# An antibody Fv against an OST-HTH/LOTUS domain

The target is an OST-HTH/LOTUS domain-containing protein from Pseudomonadota, and the sequence shown may be just one domain of it.

Target sequence: MAIANLPDLREILTLAIEEKARDHGWAALGGVGAYISKNHASFDARNYGFTKLGPLVRAQNTIVIKEIPDGEITHIHVRLSNA

The binder is an antibody Fv with heavy (HC) and light (LC) variable domains, numbered sequentially along each chain.

Starting design: VH: QVQLQESGPGLVKPSETLSLTCTVSGGSISDDELYWGWIRQPPGKGLEWIGSIFIGVPTLYNPSLKSRVTISVDTSKNQFSLKMNSMTAADTAVYYCARNYDKGDEGSDEYQALGAKYWGQGTLVTVSS VL: QSALTQPPSVSGAPGQRVAISCTGSSANDGLIRLTHWYQQLPRTAPKLLIYGNKKRASGVPDRFSGSQSGTSASLVITGLQPEDEADYFCQSVDIEKRQAVFGTGTKVTVL

Folding the sequences together gives this model.
Amino acid sequence: MAIANLPDLREILTLAIEEKARDHGWAALGGVGAYISKNHASFDARNYGFTKLGPLVRAQNTIVIKEIPDGEITHIHVRLSNA
Amino acid sequence: QVQLQESGPGLVKPSETLSLTCTVSGGSISDDELYWGWIRQPPGKGLEWIGSIFIGVPTLYNPSLKSRVTISVDTSKNQFSLKMNSMTAADTAVYYCARNYDKGDEGSDEYQALGAKYWGQGTLVTVSS
Amino acid sequence: QSALTQPPSVSGAPGQRVAISCTGSSANDGLIRLTHWYQQLPRTAPKLLIYGNKKRASGVPDRFSGSQSGTSASLVITGLQPEDEADYFCQSVDIEKRQAVFGTGTKVTVL
């Protein structure tokens, strides 16, 4: 039985963002993370040089970040740059 | 406070295996939020990343070197090591060990991307008959 | 090995401004969104200078600054001083290949 390669990071992130995006293309980062955890149990940001999903996503030049203040809390939303 | 020191042979014969060890003091190699890495620099040339290790996940390797490189950890000695098989003259370089994650700096959670904050002094490895 | 492109050398007189570019290729260039910069004095290990695009490491003078836009990053030295004569390297991560990638290096000469 051959050892499978790790999943394509771009594919994982793209599908998660598309699945969790609202009509305007923005997805809450928490929802993206939950989707990845459910659908890719072996996913680990450390395989890509980051300790957490947030910094990994922020480093992608294909993903746009929007920070939405709500009192003392800032909600992070993400969108594919060509969506 | 963290200090890194490379040790190993300065001369390796062609086709043989290089073994280097990095001894970590002033900190623990067992910290699961840190990366530990190897970088090399041929004399007069640029920096080339060899690989980095997080304890508990698969090691990251430079794809061009992966077939002949192994990085390992000995937590009981607070050390990590580099093995590189099939050495050639092109592998002559200064070899550095490094800590790639800067835990505790302001905003450090956003500045990972295998950044190397702490470096050993480097050890020259010459490949010659 | 993949590398980020830097000019081989730049020069300036004391007090002047020099800038060093760091450019990735267009394909899979997540490399540039998060860039670190290192200074390497002769016969010494590299020293982290700028991290996370624009943050100065401890002890680094504010005449060093970094920026990032699109697929390019830049290091700027203002008020150039003789001790700034060194090699400078940028570094990012190629996320698709899961590797750290250094720039080709720039020698800064102070005239």

The target's site centers on a loop, Gly49 to Lys52, between a helix carrying Arg46 to Tyr48 and another carrying Pro55 to Ala59. Gln60, Asn61, the strand residue Ile63 and the N-terminal stretch from Leu6 to Arg10 lie around it. All structures and binding outcomes here are computed predictions, with no assay behind them.

## Around the target's central loop

The first design combines HC Y35G/A113V with LC R33K and scores below the start. HC Tyr35 had hydrogen-bonded to the target's Arg46 backbone, HC Ala113 had rested on Phe50, and LC Arg33 had lain along Ala59 to Asn61, bonding to the Ile63 backbone. The variant cannot be placed reliably, and no single swap can be blamed.

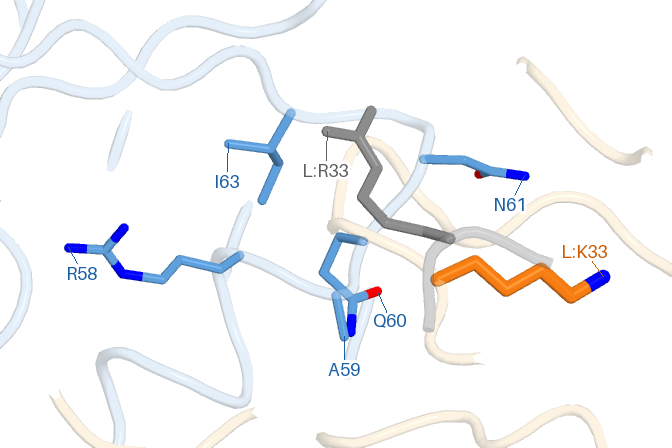
LC R33K overlaid on the earlier pose near Arg58 to Asn61 and Ile63, with the old side chain gray, the new one orange and the target blue. The close-ups each come from a single predicted structure, whose polar contacts are dashed; the text counts only contacts that most of the models share.

HC L60N, in CDR-H2, is expected to give a weaker binder. The leucine only grazes target Arg46, Asn47 and Gly49, yet with asparagine the binding position becomes uncertain. A nonpolar side chain may suit this edge better.

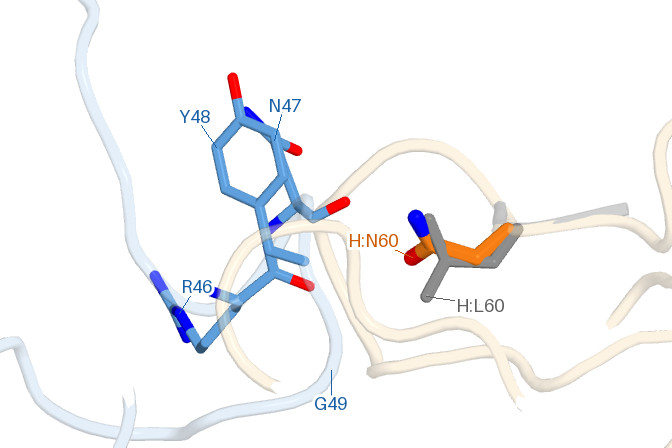
HC L60N overlaid on the earlier pose, beside target Arg46 to Gly49.

HC A113M with LC D29L/R98I also scores below the start. Methionine adds bulk where HC Ala113 met target Phe50, and isoleucine replaces the long LC Arg98, which had leaned on Leu6, Asn47 and Tyr48. LC Asp29 had no lasting contact. Without a dependable pose, the effects cannot be separated.

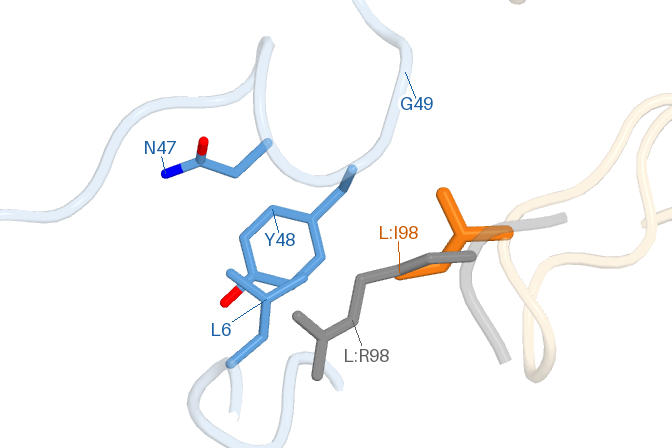
LC R98I near target Leu6 and Asn47 to Gly49.

With HC Q112S, in CDR-H3, the Fv is expected to be a stronger binder. Glutamine had rested against target Thr51 and hydrogen-bonded to it, whereas serine bonds to its backbone. A short polar side chain seems to suit this loop, even though LC Leu34 loses touch with Phe50. This becomes the best design so far.

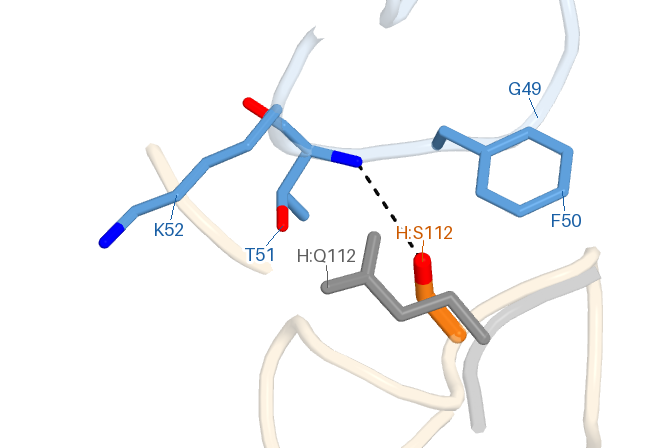
HC Q112S beside target Gly49 to Lys52.

## CDR-H1, CDR-H2 and the light-chain loops

HC Y35G on its own scores far below the serine design. In that design the tyrosine merely brushes target Gly49, but removing it leaves no trustworthy pose. So faint a contact does not explain the loss; the ring may also support the surrounding antibody loops.

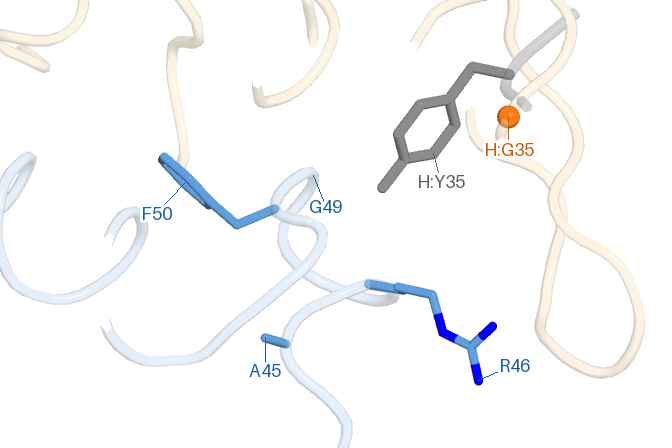
HC Y35G near target Ala45, Arg46, Gly49 and Phe50.

A much weaker binder is expected from HC D32S/Y35L with LC R98F. HC Asp32 and Tyr35 had lightly touched target Arg46 and Gly49 respectively, while LC Arg98 had lain against Tyr48. Two charges and the tyrosine ring go at once, and the complex is left unresolved.

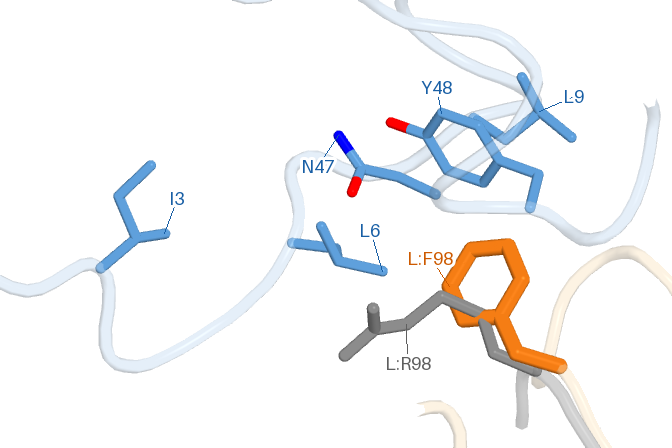
LC R98F among target Ile3, Leu6, Leu9, Asn47 and Tyr48.

HC S112H with LC L31M/R98Q scores well below the best design so far. HC Ser112 had bonded to the target's Thr51 backbone, LC Leu31 through its own backbone to Asn61, and LC Arg98 had met Tyr48. Histidine may be too bulky beside Thr51, but no clear pose emerges to test that.

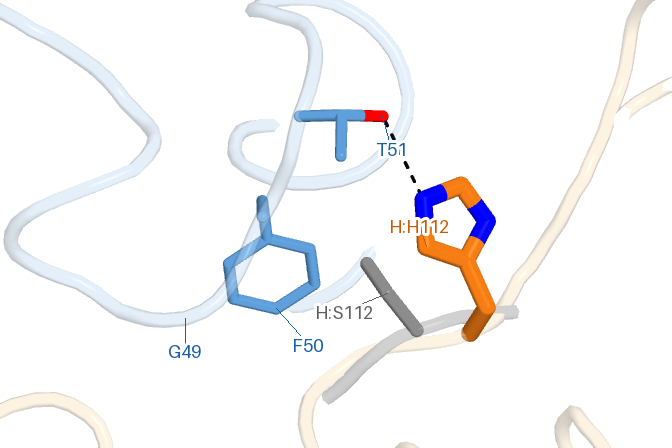
HC S112H beside target Gly49, Phe50 and Thr51.

HC T59S is expected to bind much more weakly. This CDR-H2 threonine has no consistent contact with the target, yet losing its methyl group makes the docking uncertain. The contacts offer no explanation.

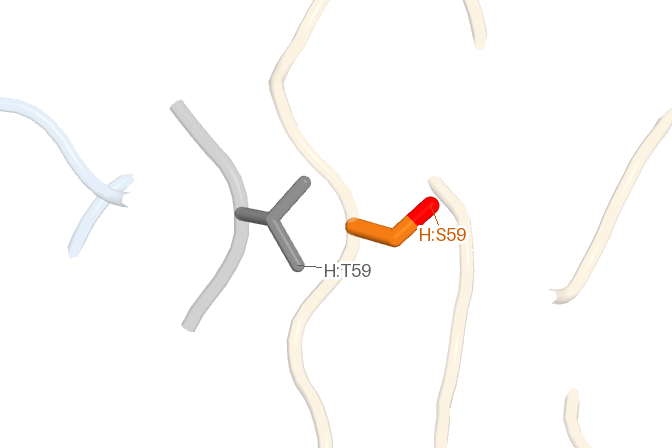
HC T59S, with no target residue close enough to be drawn.

Next, HC Y35N with LC G30T/I95P scores far below the best design so far. LC Ile95 had sat in a hydrophobic patch of target Leu9, Tyr48, Phe50 and Leu56, with LC Gly30 skimming Arg10 and HC Tyr35 skimming Gly49. Adding proline and removing glycine could each reshape a loop, and the tyrosine is gone too. The variant has no settled placement.

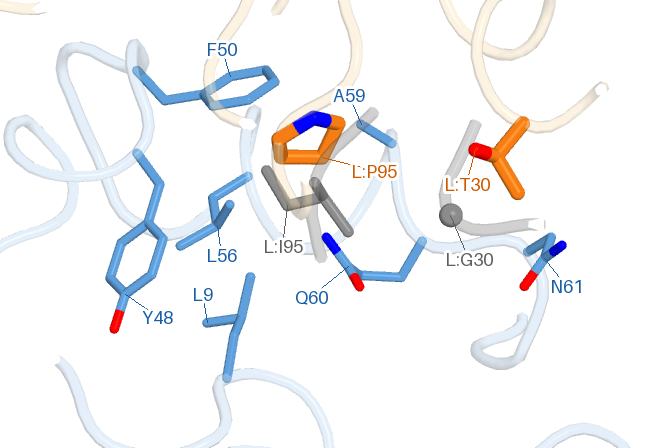
LC I95P/G30T near target Leu9, Tyr48, Phe50, Leu56 and Ala59 to Asn61.

HC Y35Q/T59W with LC I32F is likewise expected to be a far weaker binder. LC Ile32 had fitted against target Phe50 and Ala59, where a ring may be too large. However, HC Tyr35 is again removed from beside Gly49, and the non-contacting HC Thr59 grows greatly. The unreliable pose cannot tell these causes apart.

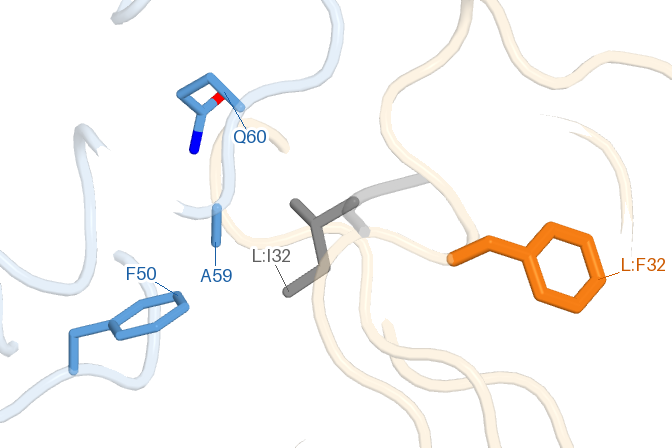
LC I32F overlaid on the earlier pose, by target Phe50, Ala59 and Gln60.

Alone, LC R98F scores far below the best design so far. Arginine had lain against target Tyr48, and phenylalanine yields no convincing complex. Although one ring might stack on another, this CDR-L3 position appears to prefer arginine's flexible reach or its charge.

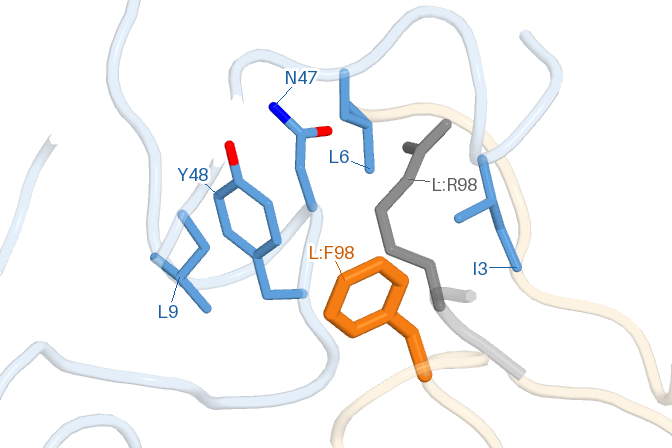
LC R98F facing target Ile3, Leu6, Leu9, Asn47 and Tyr48.

LC I32V, in CDR-L1, scores above the best design so far. Valine keeps isoleucine's contacts with target Phe50 and Ala59, so the contacts alone do not explain the gain. A branched side chain one carbon smaller may simply fit more comfortably. It is carried forward with HC Ser112.

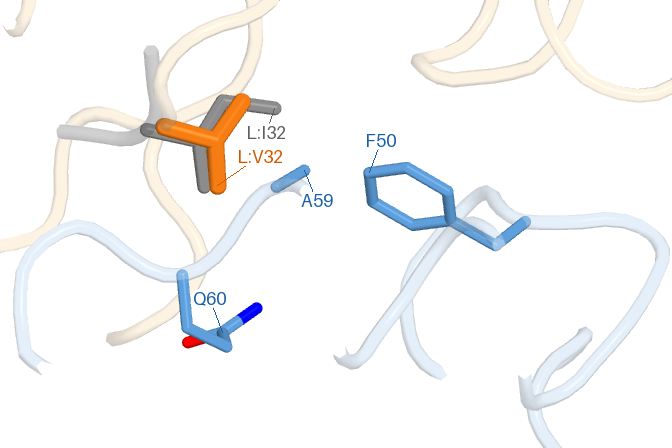
LC I32V beside target Phe50, Ala59 and Gln60.

## The flanks of the site

HC Y35D/V57Y/P58Y is expected to be a much weaker binder than the valine design. HC Tyr35 had rested on target Gly49 and HC Val57 on Arg46, with HC Pro58 just reaching Asn47. The new CDR-H2 rings may crowd that helix, but the loss of Tyr35 could be enough, and the pose is too doubtful to decide.

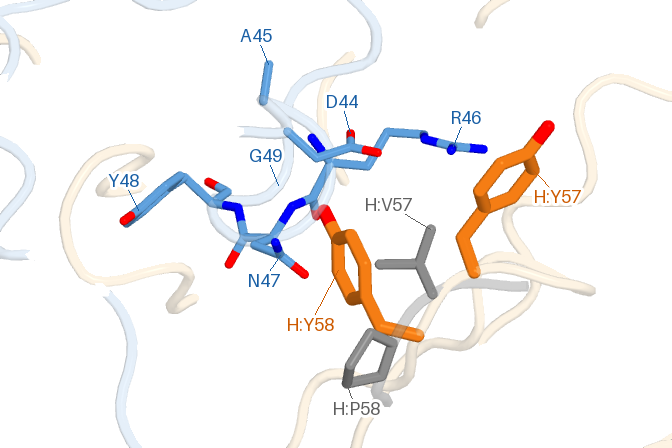
HC V57Y/P58Y overlaid on the earlier pose, along target Asp44 to Gly49.

LC A100W scores far below the best design so far. This CDR-L3 alanine makes no regular target contact, and the tryptophan variant cannot be docked with confidence. Its bulk may disturb the antibody's own packing, which the target contacts would not reveal.

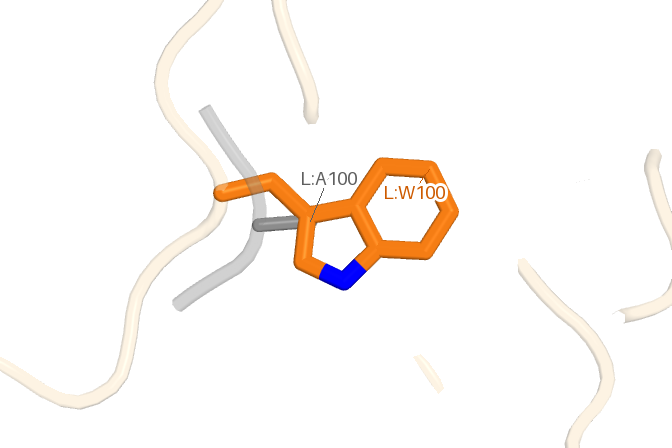
LC A100W, with no target residue near enough to appear.

Much weaker binding is also expected for HC S112Y with LC V32W/R33T. Large rings replace the small residues that met target Thr51, Phe50 and Ala59. Threonine is also probably too short to replace LC Arg33, whose side chain had bonded to the backbone of Arg58, Gln60 and Ile63. No firm pose results, and any of the swaps could be responsible.

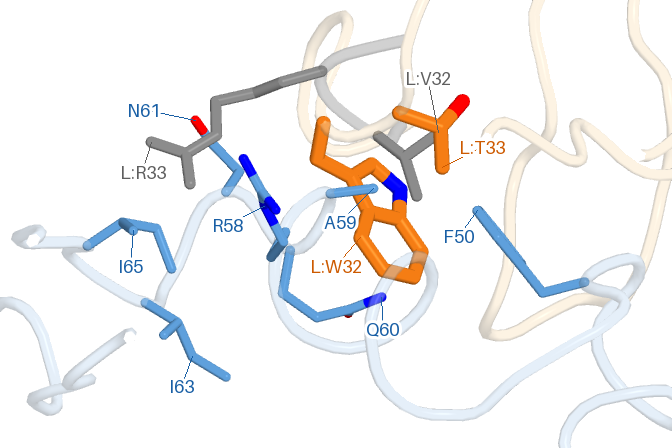
LC R33T/V32W overlaid on the earlier pose, near target Phe50, Arg58 to Asn61, Ile63 and Ile65.

## Target Phe50, Thr51 and their neighbors

HC L34Y/S112D with LC I95T scores far above the best design so far. HC Asp112 keeps serine's bond to the target's Thr51 backbone, adds one to its side chain, and nestles against Phe50 and Thr51. LC Thr95 gives up Leu9 but holds Tyr48, Phe50 and Leu56, and gains a hydrogen bond to Gln60. HC position 34 has no persistent target contact before or after.

Elsewhere, LC Leu34 regains target Phe50 and LC Glu96 bonds to the Arg10 backbone, while HC Leu114 loses a backbone bond to Gly49. Compact polar groups around a hydrophobic patch plausibly explain the gain, though no one swap can take the credit. All three are kept.

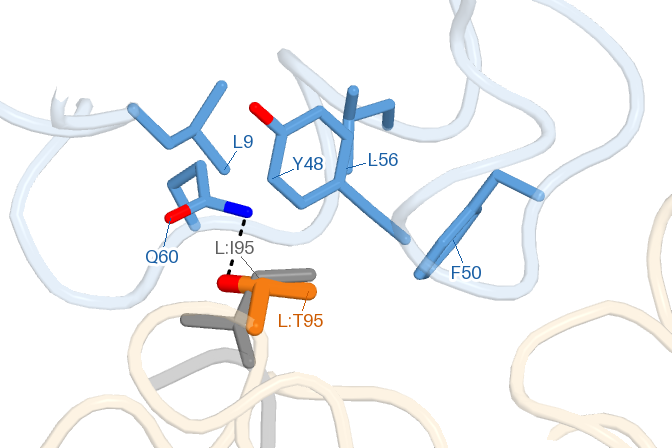
LC I95T among target Leu9, Tyr48, Phe50, Leu56 and Gln60.

HC D112E is expected to be a far weaker binder than the aspartate design. Glutamate still touches and hydrogen-bonds to target Thr51, but loses the bond to its backbone and the contact with Phe50. The charge is unchanged, so length is the likely cause. Its contacts resemble those of the similarly long starting glutamine.

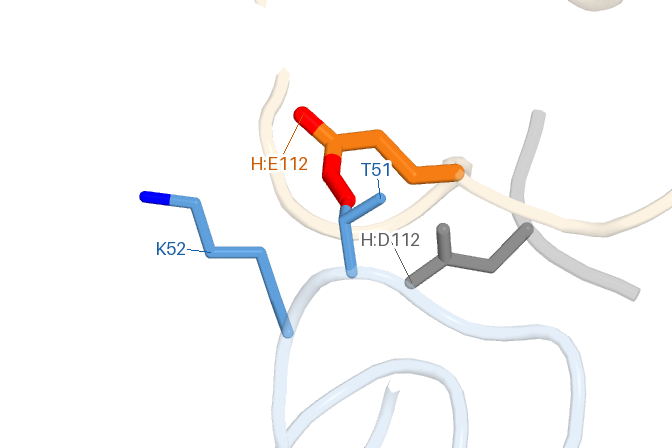
HC D112E near target Thr51 and Lys52, with the old binder overlaid on the new pose.

HC Y35D alone scores far below the best design so far. The tyrosine now lies against target Arg46 and Gly49 and bonds to the backbone of Arg46 and Phe50. Aspartate gives no credible pose despite the nearby positive charge, probably because it offers neither the ring's surface nor its hydrogen-bond donor.

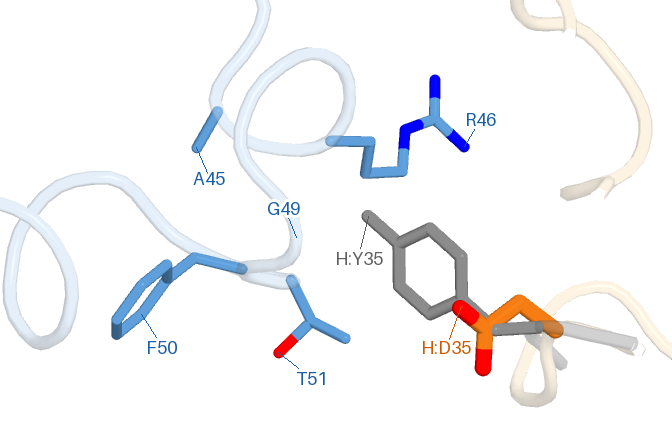
HC Y35D overlaid on the earlier pose, near target Ala45, Arg46 and Gly49 to Thr51.

## What the target wants

The best design overall carries HC L34Y/Q112D and LC I32V/I95T. It has a confidently modelled interface and is expected to be a much stronger binder than the start.

Final design: VH: QVQLQESGPGLVKPSETLSLTCTVSGGSISDDEYYWGWIRQPPGKGLEWIGSIFIGVPTLYNPSLKSRVTISVDTSKNQFSLKMNSMTAADTAVYYCARNYDKGDEGSDEYDALGAKYWGQGTLVTVSS VL: QSALTQPPSVSGAPGQRVAISCTGSSANDGLVRLTHWYQQLPRTAPKLLIYGNKKRASGVPDRFSGSQSGTSASLVITGLQPEDEADYFCQSVDTEKRQAVFGTGTKVTVL

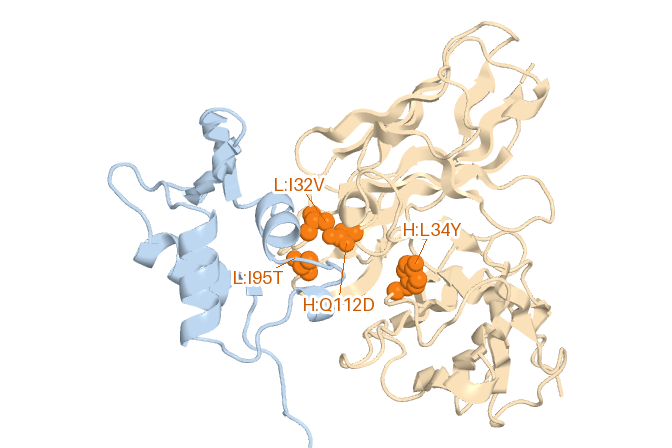
The whole final complex, with the target pale blue, the binder pale orange and the side chains that differ from the start as orange spheres.

The predictions favor surrounding target Phe50 with modestly sized side chains: HC Ala113 and LC Val32, Leu34 and Thr95, the last also bonding to Gln60. At HC 112 they favor a short polar residue that reaches the Thr51 backbone, with aspartate in the best design.

They also favor keeping tyrosine at HC 35, against target Arg46 and Gly49, since every replacement tried, alone or in combination, scores lower. Arginine suits LC 98 beside Leu6 and Tyr48. It also appears to suit LC 33, reaching the target backbone from Arg58 to Ile63, though that position changes only alongside others. HC Phe54, Val57 and Leu60 provide nonpolar cover for Arg46 and Asn47.

The predictions argue against glutamate at HC 112, phenylalanine at LC 98 and asparagine at HC 60, and less directly against added bulk around target Phe50. Even positions away from the target need care, as HC T59S and LC A100W are each expected to weaken binding sharply.